# Sequence changes in a minibinder against a SnoaL-like domain-containing protein

The target was a SnoaL-like domain-containing protein from Actinomycetota.

Target sequence: MQLRFLAGISTAFAVKLLVMRALTLKLQRDIEALNNGNYRPLLSSFHRDAVLKFAEGDSRWSGTHRGRAEIEKFFQDFVAAGIKGQITEIYSGGAPWRMTLLARFDDNAHTPDGTELYSNRTVLLVRTRWGKIISQEDFFEDTTRIDAFEKKLRQL

Starting binder sequence: DDDDAFGNVKVDLDDDDDDVRAAIRVLEKNPRLLALALAMIAGMLIYMLRDDDDGDDDDDDDDEHEELLDRLARKFRDALRQ

All structures and binding outcomes described here were computed rather than measured.

## Candidate 1

V9L/V26Q made the binder more likely to bind, by the model, and this candidate became the parent. On the binder's strand, Leu9 kept the backbone hydrogen bond to target Ser92 but lost contact with Phe13 and Lys16. In binder helix 2, Val26 had touched only target Ala14, whereas Gln26 also reached Ile9 and Ser10 and hydrogen-bonded to Thr11 and the Ile9 backbone. These polar anchors may explain the gain, although neither change was tested alone.

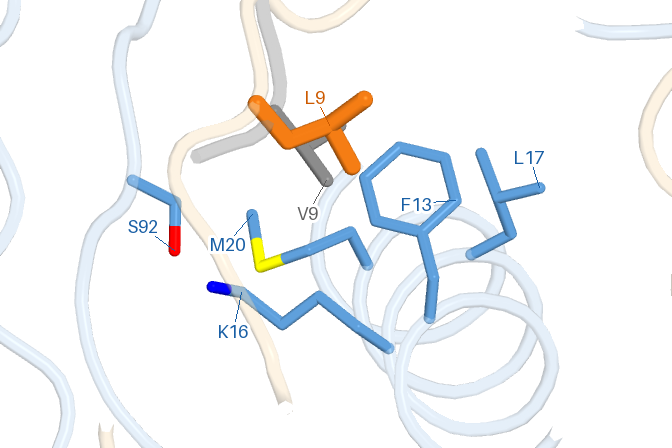
V9L beside target Phe13, Lys16, Leu17, Met20 and Ser92, with the old side chain gray, the new one orange and target residues blue. Here and below, any dashes link polar atoms that lie close in one sampled model; only those that persist from model to model count as bonds in the text.

## Candidate 2

D52T/D53E/D70A/L80A was far less likely to bind than the parent, by the model. Binder Glu53 gained a salt bridge to target Arg40 but approached the similarly charged Glu72, and Thr52 made no lasting contact. In binder helix 4, Ala70 could not hydrogen-bond to target Trp130 as aspartate had, and Ala80 no longer reached Thr11. These losses plausibly outweighed the new bridge.

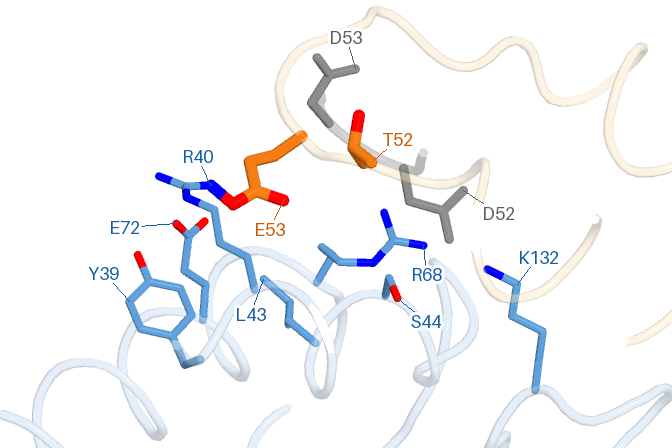
D53E and D52T near target Arg40, Ser44, Arg68 and Glu72.

## Candidate 3

With F6V/G7S/Q26L/L27F, the model rated binding far less likely and could not place the binder reliably. In the parent, Phe6 of helix 1 had nestled among target Ala12, Val15, Lys16, Ala95, Pro96 and Trp97, a site valine would probably underfill. Binder Leu26 also lacked glutamine's hydrogen-bonding amide, though no single cause could be assigned.

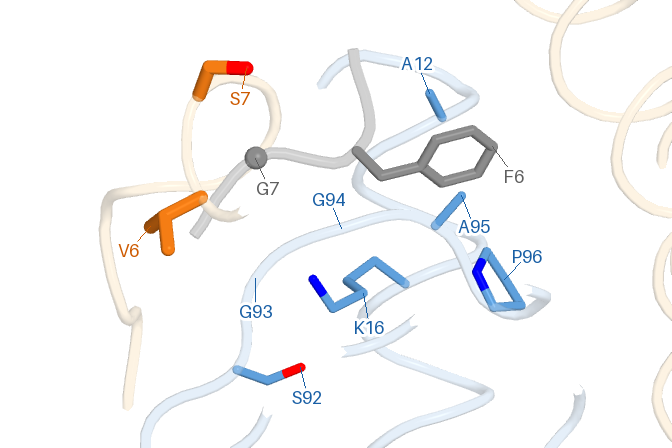
F6V and G7S laid onto the parent's pose, near target Ala12, Lys16, Ala95 and Pro96.

## Candidate 4

K10M/D15E/Y47F/D58A lowered the modelled likelihood of binding. Binder Met10 still touched target Tyr91, binder Phe47 retained tyrosine's contacts with target Trp130 and Lys132, and binder position 58 stayed out of contact. The clearest loss was the salt bridge from loop residue Asp15 to target Arg21, which the longer glutamate only grazed.

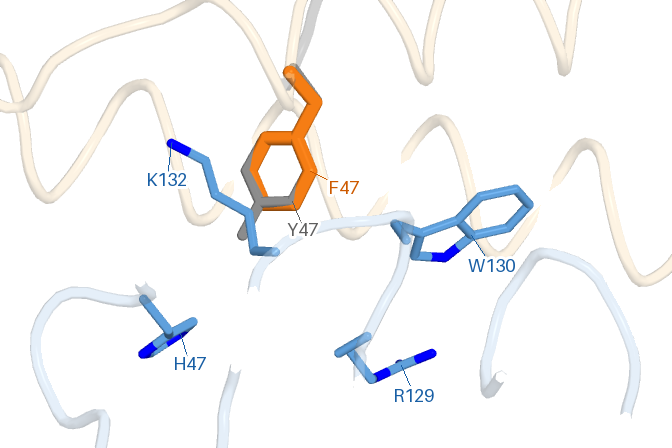
Y47F beside target His47, Arg129, Trp130 and Lys132.

## Candidate 5

The D17Q/L27I candidate was much less likely to bind, according to the model. Neutral Gln17 in the binder's loop gave up the salt bridge to target Arg21, while Ile27 in helix 2 exchanged contact with target Val15 for Ala14. Either the lost charge pair or the branched side chain's altered fit could have been responsible.

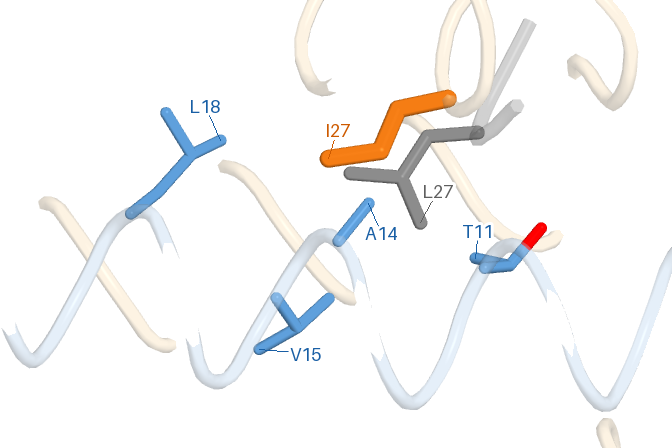
L27I beside target Thr11, Ala14, Val15 and Leu18.

## Candidate 6

For A23I/G55W, predicted binding became far less likely. Ile23 in binder helix 2 met the same target residues as alanine (Ala14, Leu17 and Leu18), and binder Trp55 added a contact with target Arg68. However, binder Gln26 lost its hydrogen bond to target Thr11, suggesting that extra bulk at position 23 had nudged the helices out of alignment.

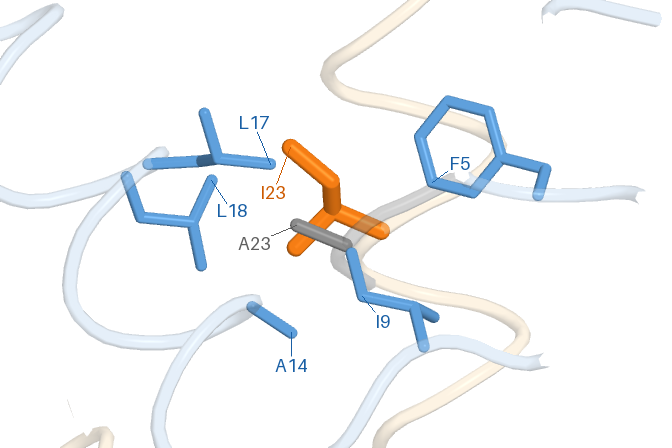
A23I facing target Ala14, Leu17 and Leu18.

## Candidate 7

A23M/D52Q left the binder far less likely to bind, by the model. Binder Met23 found no new partners, and Gln52 lay against target Ser44. This time binder Gln26 lost its hydrogen bond to the target Ile9 backbone. Two larger residues had now accompanied a disturbed neighboring anchor, implying little spare room at position 23.

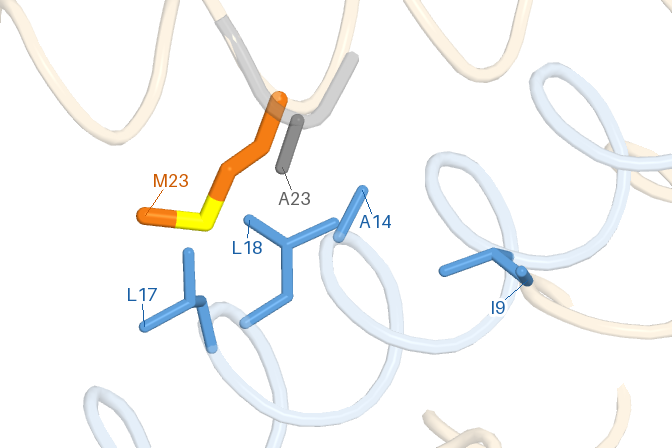
A23M facing target Ile9, Ala14, Leu17 and Leu18.

## Candidate 8

The model judged L45E/M48K/L69N/R77H much less likely to bind and produced no dependable arrangement of the complex. In the parent, Met48 had rested against target Leu23, Lys26 and Gly131, while binder Leu69 and Arg77 had touched target Trp130 and Trp97, respectively. Replacing three hydrophobic residues with charged or polar ones probably disrupted this face or the binder's own fold.

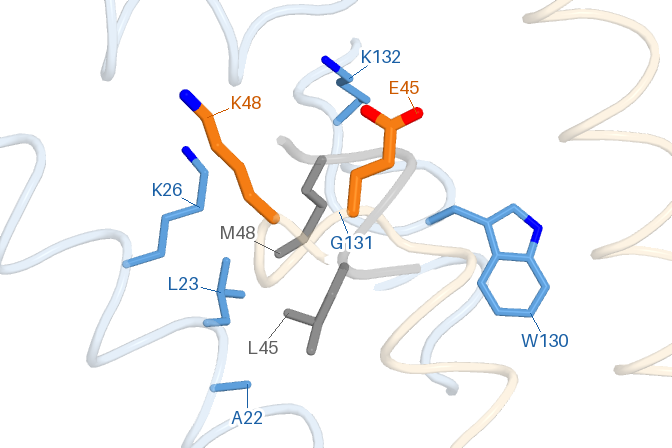
M48K and L45E laid onto the parent's pose, near target Ala22, Leu23, Lys26 and Gly131.

## Candidate 9

L13G/A23D sharply reduced the modelled likelihood of binding, and the binder adopted a different pose. Gly13 lost the loop's contact with target Thr88. Binder Asp23 left target Ala14, Leu17 and Leu18 and ended up loosely beside Trp97 and Arg98. Burying a carboxylate against the original nonpolar patch would be costly, which may have driven the move.

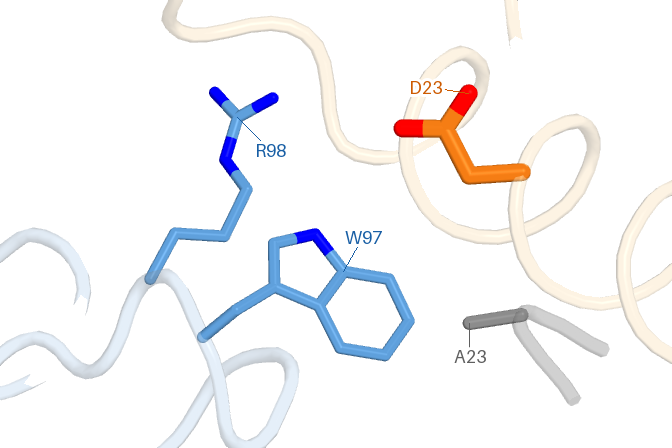
A23D near target Trp97 and Arg98, with the parent laid onto the new pose.

## Candidate 10

By the model, G55E/D70I was far less likely to bind. Binder position 55 remained out of contact, while Ile70 only brushed target Trp130, to which aspartate had hydrogen-bonded. Together with candidate 2, this suggested that the tryptophan favored a hydrogen-bond acceptor here over a nonpolar neighbor.

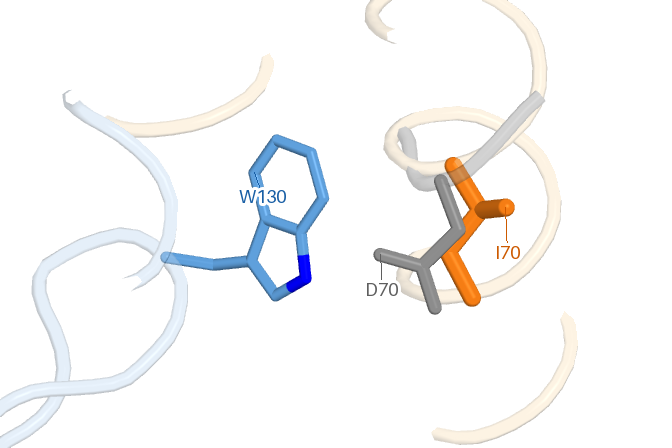
D70I beside target Trp130.

## Candidate 11

L13M/M48V/D52E/D62E was more likely to bind, by the model, and replaced the parent. Binder Met13 extended its contacts from target Thr88 to Thr24, Gln28 and Ile87. In helix 3, Val48 lost target Leu23 but gained a backbone hydrogen bond to Ser44. Binder Glu52 formed salt bridges with target Lys26 and Arg29 despite nearby Asp30, and binder Glu62 paired with target Arg68 as well as Arg48. Longer acidic side chains appeared to suit this basic surface, but the four contributions could not be separated.

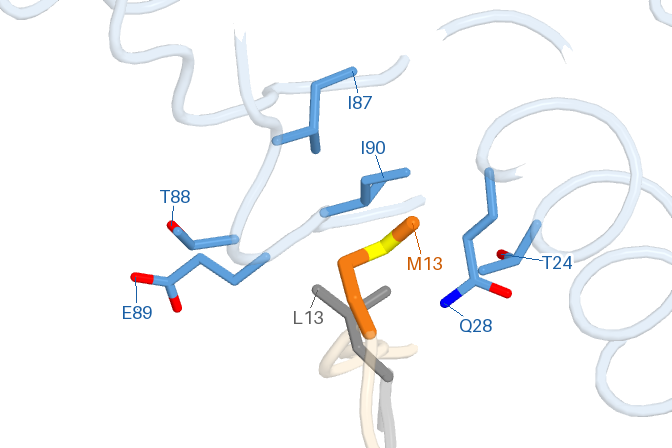
L13M among target Thr24, Gln28, Ile87 and Thr88.

## Candidate 12

Against the new parent, D17Q/L27Y was predicted to be far less likely to bind. Binder Gln17 again forfeited the salt bridge to target Arg21, and Tyr27 lost leucine's contact with target Val15. An aromatic ring may have been too large there, though the recurring D17Q change could equally have accounted for the decline.

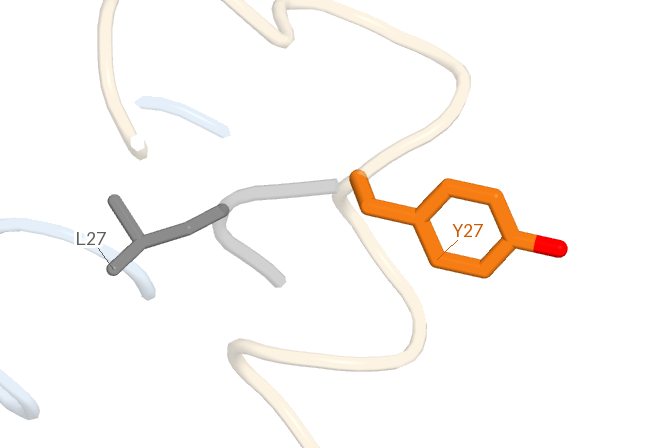
L27Y, with the parent laid onto the new pose and no target residue near enough to draw.

## Candidate 13

F6L/D15N made binding less likely in the model. Binder Leu6 retained none of phenylalanine's contacts around target Ala12, Pro96 and Trp97, whereas binder Asn15 settled against target Arg21. As with valine earlier, an aliphatic side chain seemed a poor substitute for the ring at position 6.

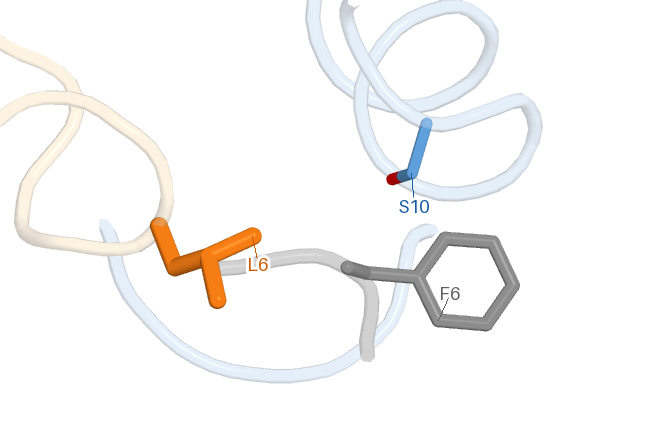
F6L near target Ser10, with the parent laid onto the new pose.

## Candidate 14

M13A/D15E/Q26N/L69Q came out far less likely to bind, and the model left the binder's position uncertain. Binder Ala13 presumably could not span the site between target Thr24 and Ile87, and Asn26 may have been too short for glutamine's hydrogen bonds. Binder Gln69 also replaced a hydrophobic partner of target Trp130.

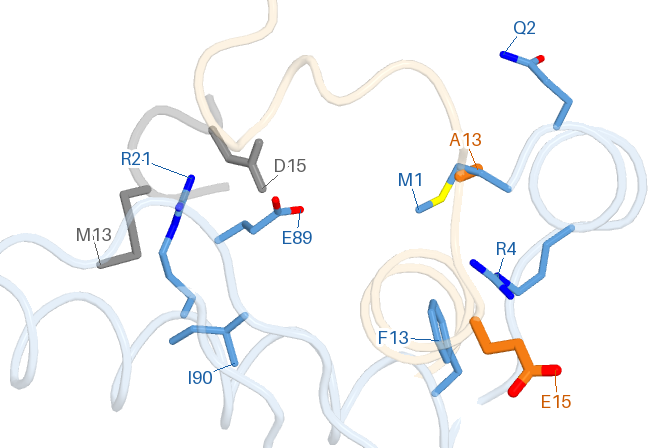
M13A and D15E laid onto the parent's pose, near target Arg21, Glu89 and Ile90.

## Candidate 15

The modelled chance of binding fell steeply with L9T/M13L/D19Y/V48E. Binder Thr9 kept its backbone bond to target Ser92 but lost Lys16 and Met20, while binder Leu13 preserved most of methionine's contacts. Binder Tyr19 additionally reached target Met1, and binder Glu48 added hydrogen bonds to target Ser45 and the Lys132 backbone. The contacts did not readily explain so large a decline, though partly burying polar groups at positions 9 and 48 may have contributed.

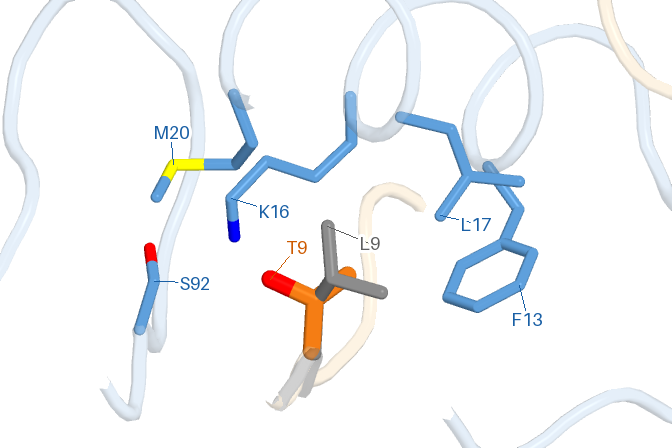
L9T beside target Phe13, Lys16, Leu17, Met20 and Ser92.

## Candidate 16

D17E/A37I was much less likely to bind, by the model, and yielded no trustworthy placement. In the parent, Asp17 had paired with target Arg21, and Ala37 in helix 3 had just reached target Val15. Because glutamate preserved the charge, crowding by isoleucine was a plausible cause, but an unproven one.

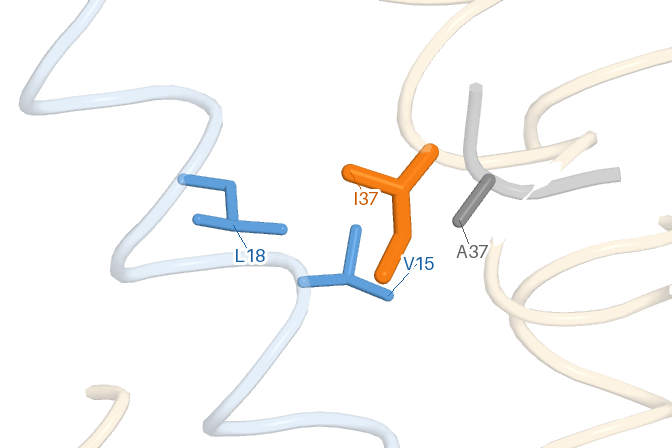
A37I laid onto the parent's pose, near target Val15 and Leu18.

## Candidate 17

A5L/L9V/M13L/D51G was about as likely to bind as the parent, by the model, and was not carried forward. Binder Leu5 remained peripheral, Val9 lost target Met20, and binder Leu13 kept only target Ile87 and Thr88. Binder Gly51 gave up salt bridges to target Arg68 and Lys132. These contacts were apparently dispensable, or their loss was offset.

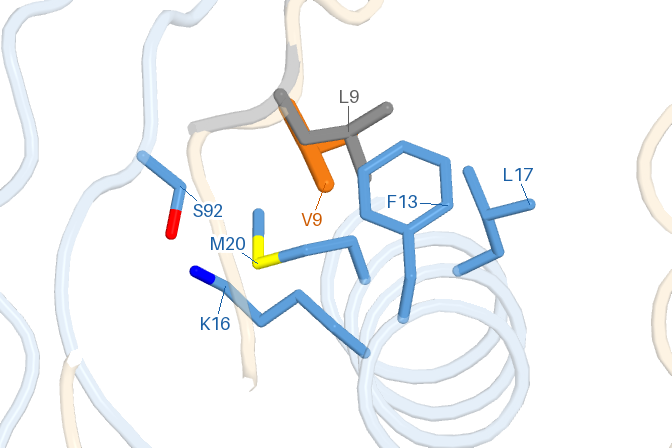
L9V beside target Phe13, Lys16, Leu17, Met20 and Ser92.

## Candidate 18

A5L/N8D/L49S/R77M raised the modelled likelihood of binding and was retained. Binder Leu5 and Asp8 only skimmed the target, like their predecessors. Ser49 loosened the contact with target Lys26, and binder Met77 lay against target Trp97 as arginine had. Elsewhere, binder Asp53 gained a salt bridge to target Arg40. The contacts offered no clear explanation, although a more negative binder might better complement the target's basic residues.

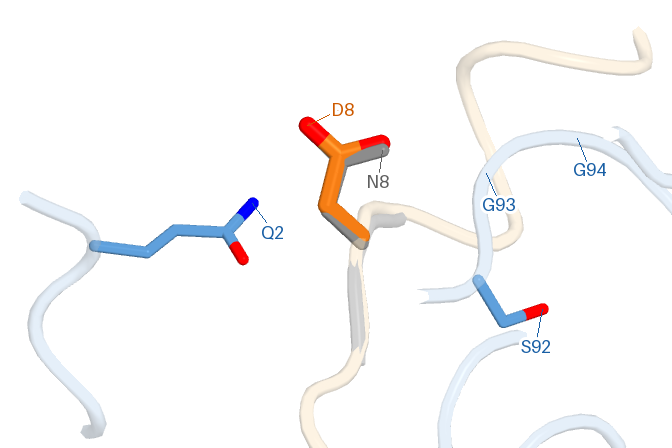
N8D near target Gln2, Ser92, Gly93 and Gly94.

## The best design

Candidate 18 was the best overall, combining the changes from candidates 1, 11 and 18. By the model, it was far more likely to bind than the starting design, and its interface was predicted with confidence.

Final binder sequence: DDDDLFGDLKVDMDDDDDDVRAAIRQLEKNPRLLALALAMIAGMLIYVSRDEDDGDDDDDDEDEHEELLDRLARKFMDALRQ

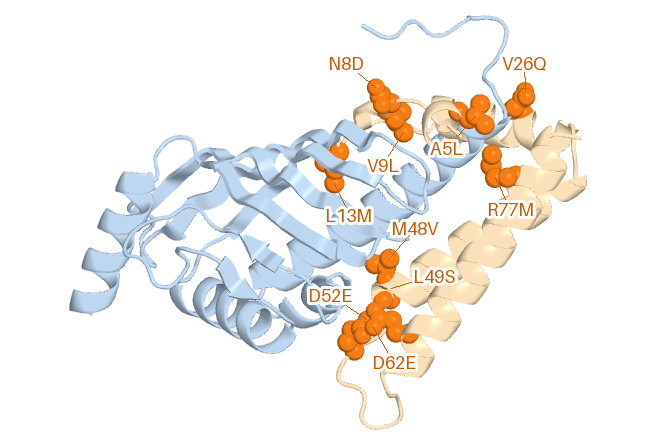
The final complex, with the target pale blue, the binder pale orange and side chains differing from the start as orange spheres.

## What the predictions favored

Because changes always came in groups, these preferences remain inferences. The predictions favored a hydrophobic face against the target helix from Thr11 to Lys26, with an aromatic residue at binder position 6, alanine at 23, leucine at 27 and, less certainly, a small residue at 37. Glutamine at binder position 26 supplied hydrogen bonds to target Thr11 and the Ile9 backbone.

The binder's strand paired with the backbone of target Thr88 to Ser92, supported by leucine or valine at binder position 9 and methionine or leucine at 13. Target Trp97 and Trp130 were covered by largely nonpolar binder residues, including Met44, Tyr47, Leu69 and Met77, with binder Asp70 accepting a hydrogen bond from Trp130. Around the edge, the predictions favored acidic partners for target arginines, notably binder Asp17 for Arg21 and binder Asp59, Glu62 and Asp63 for Arg48.

The model argued against bulk or charge at binder position 23, aromatic or beta-branched residues at 27, charge at 48 and polar residues at 69. It also disfavored shrinking position 6, cutting 13 to alanine or glycine, and removing the acids at 17 and 70.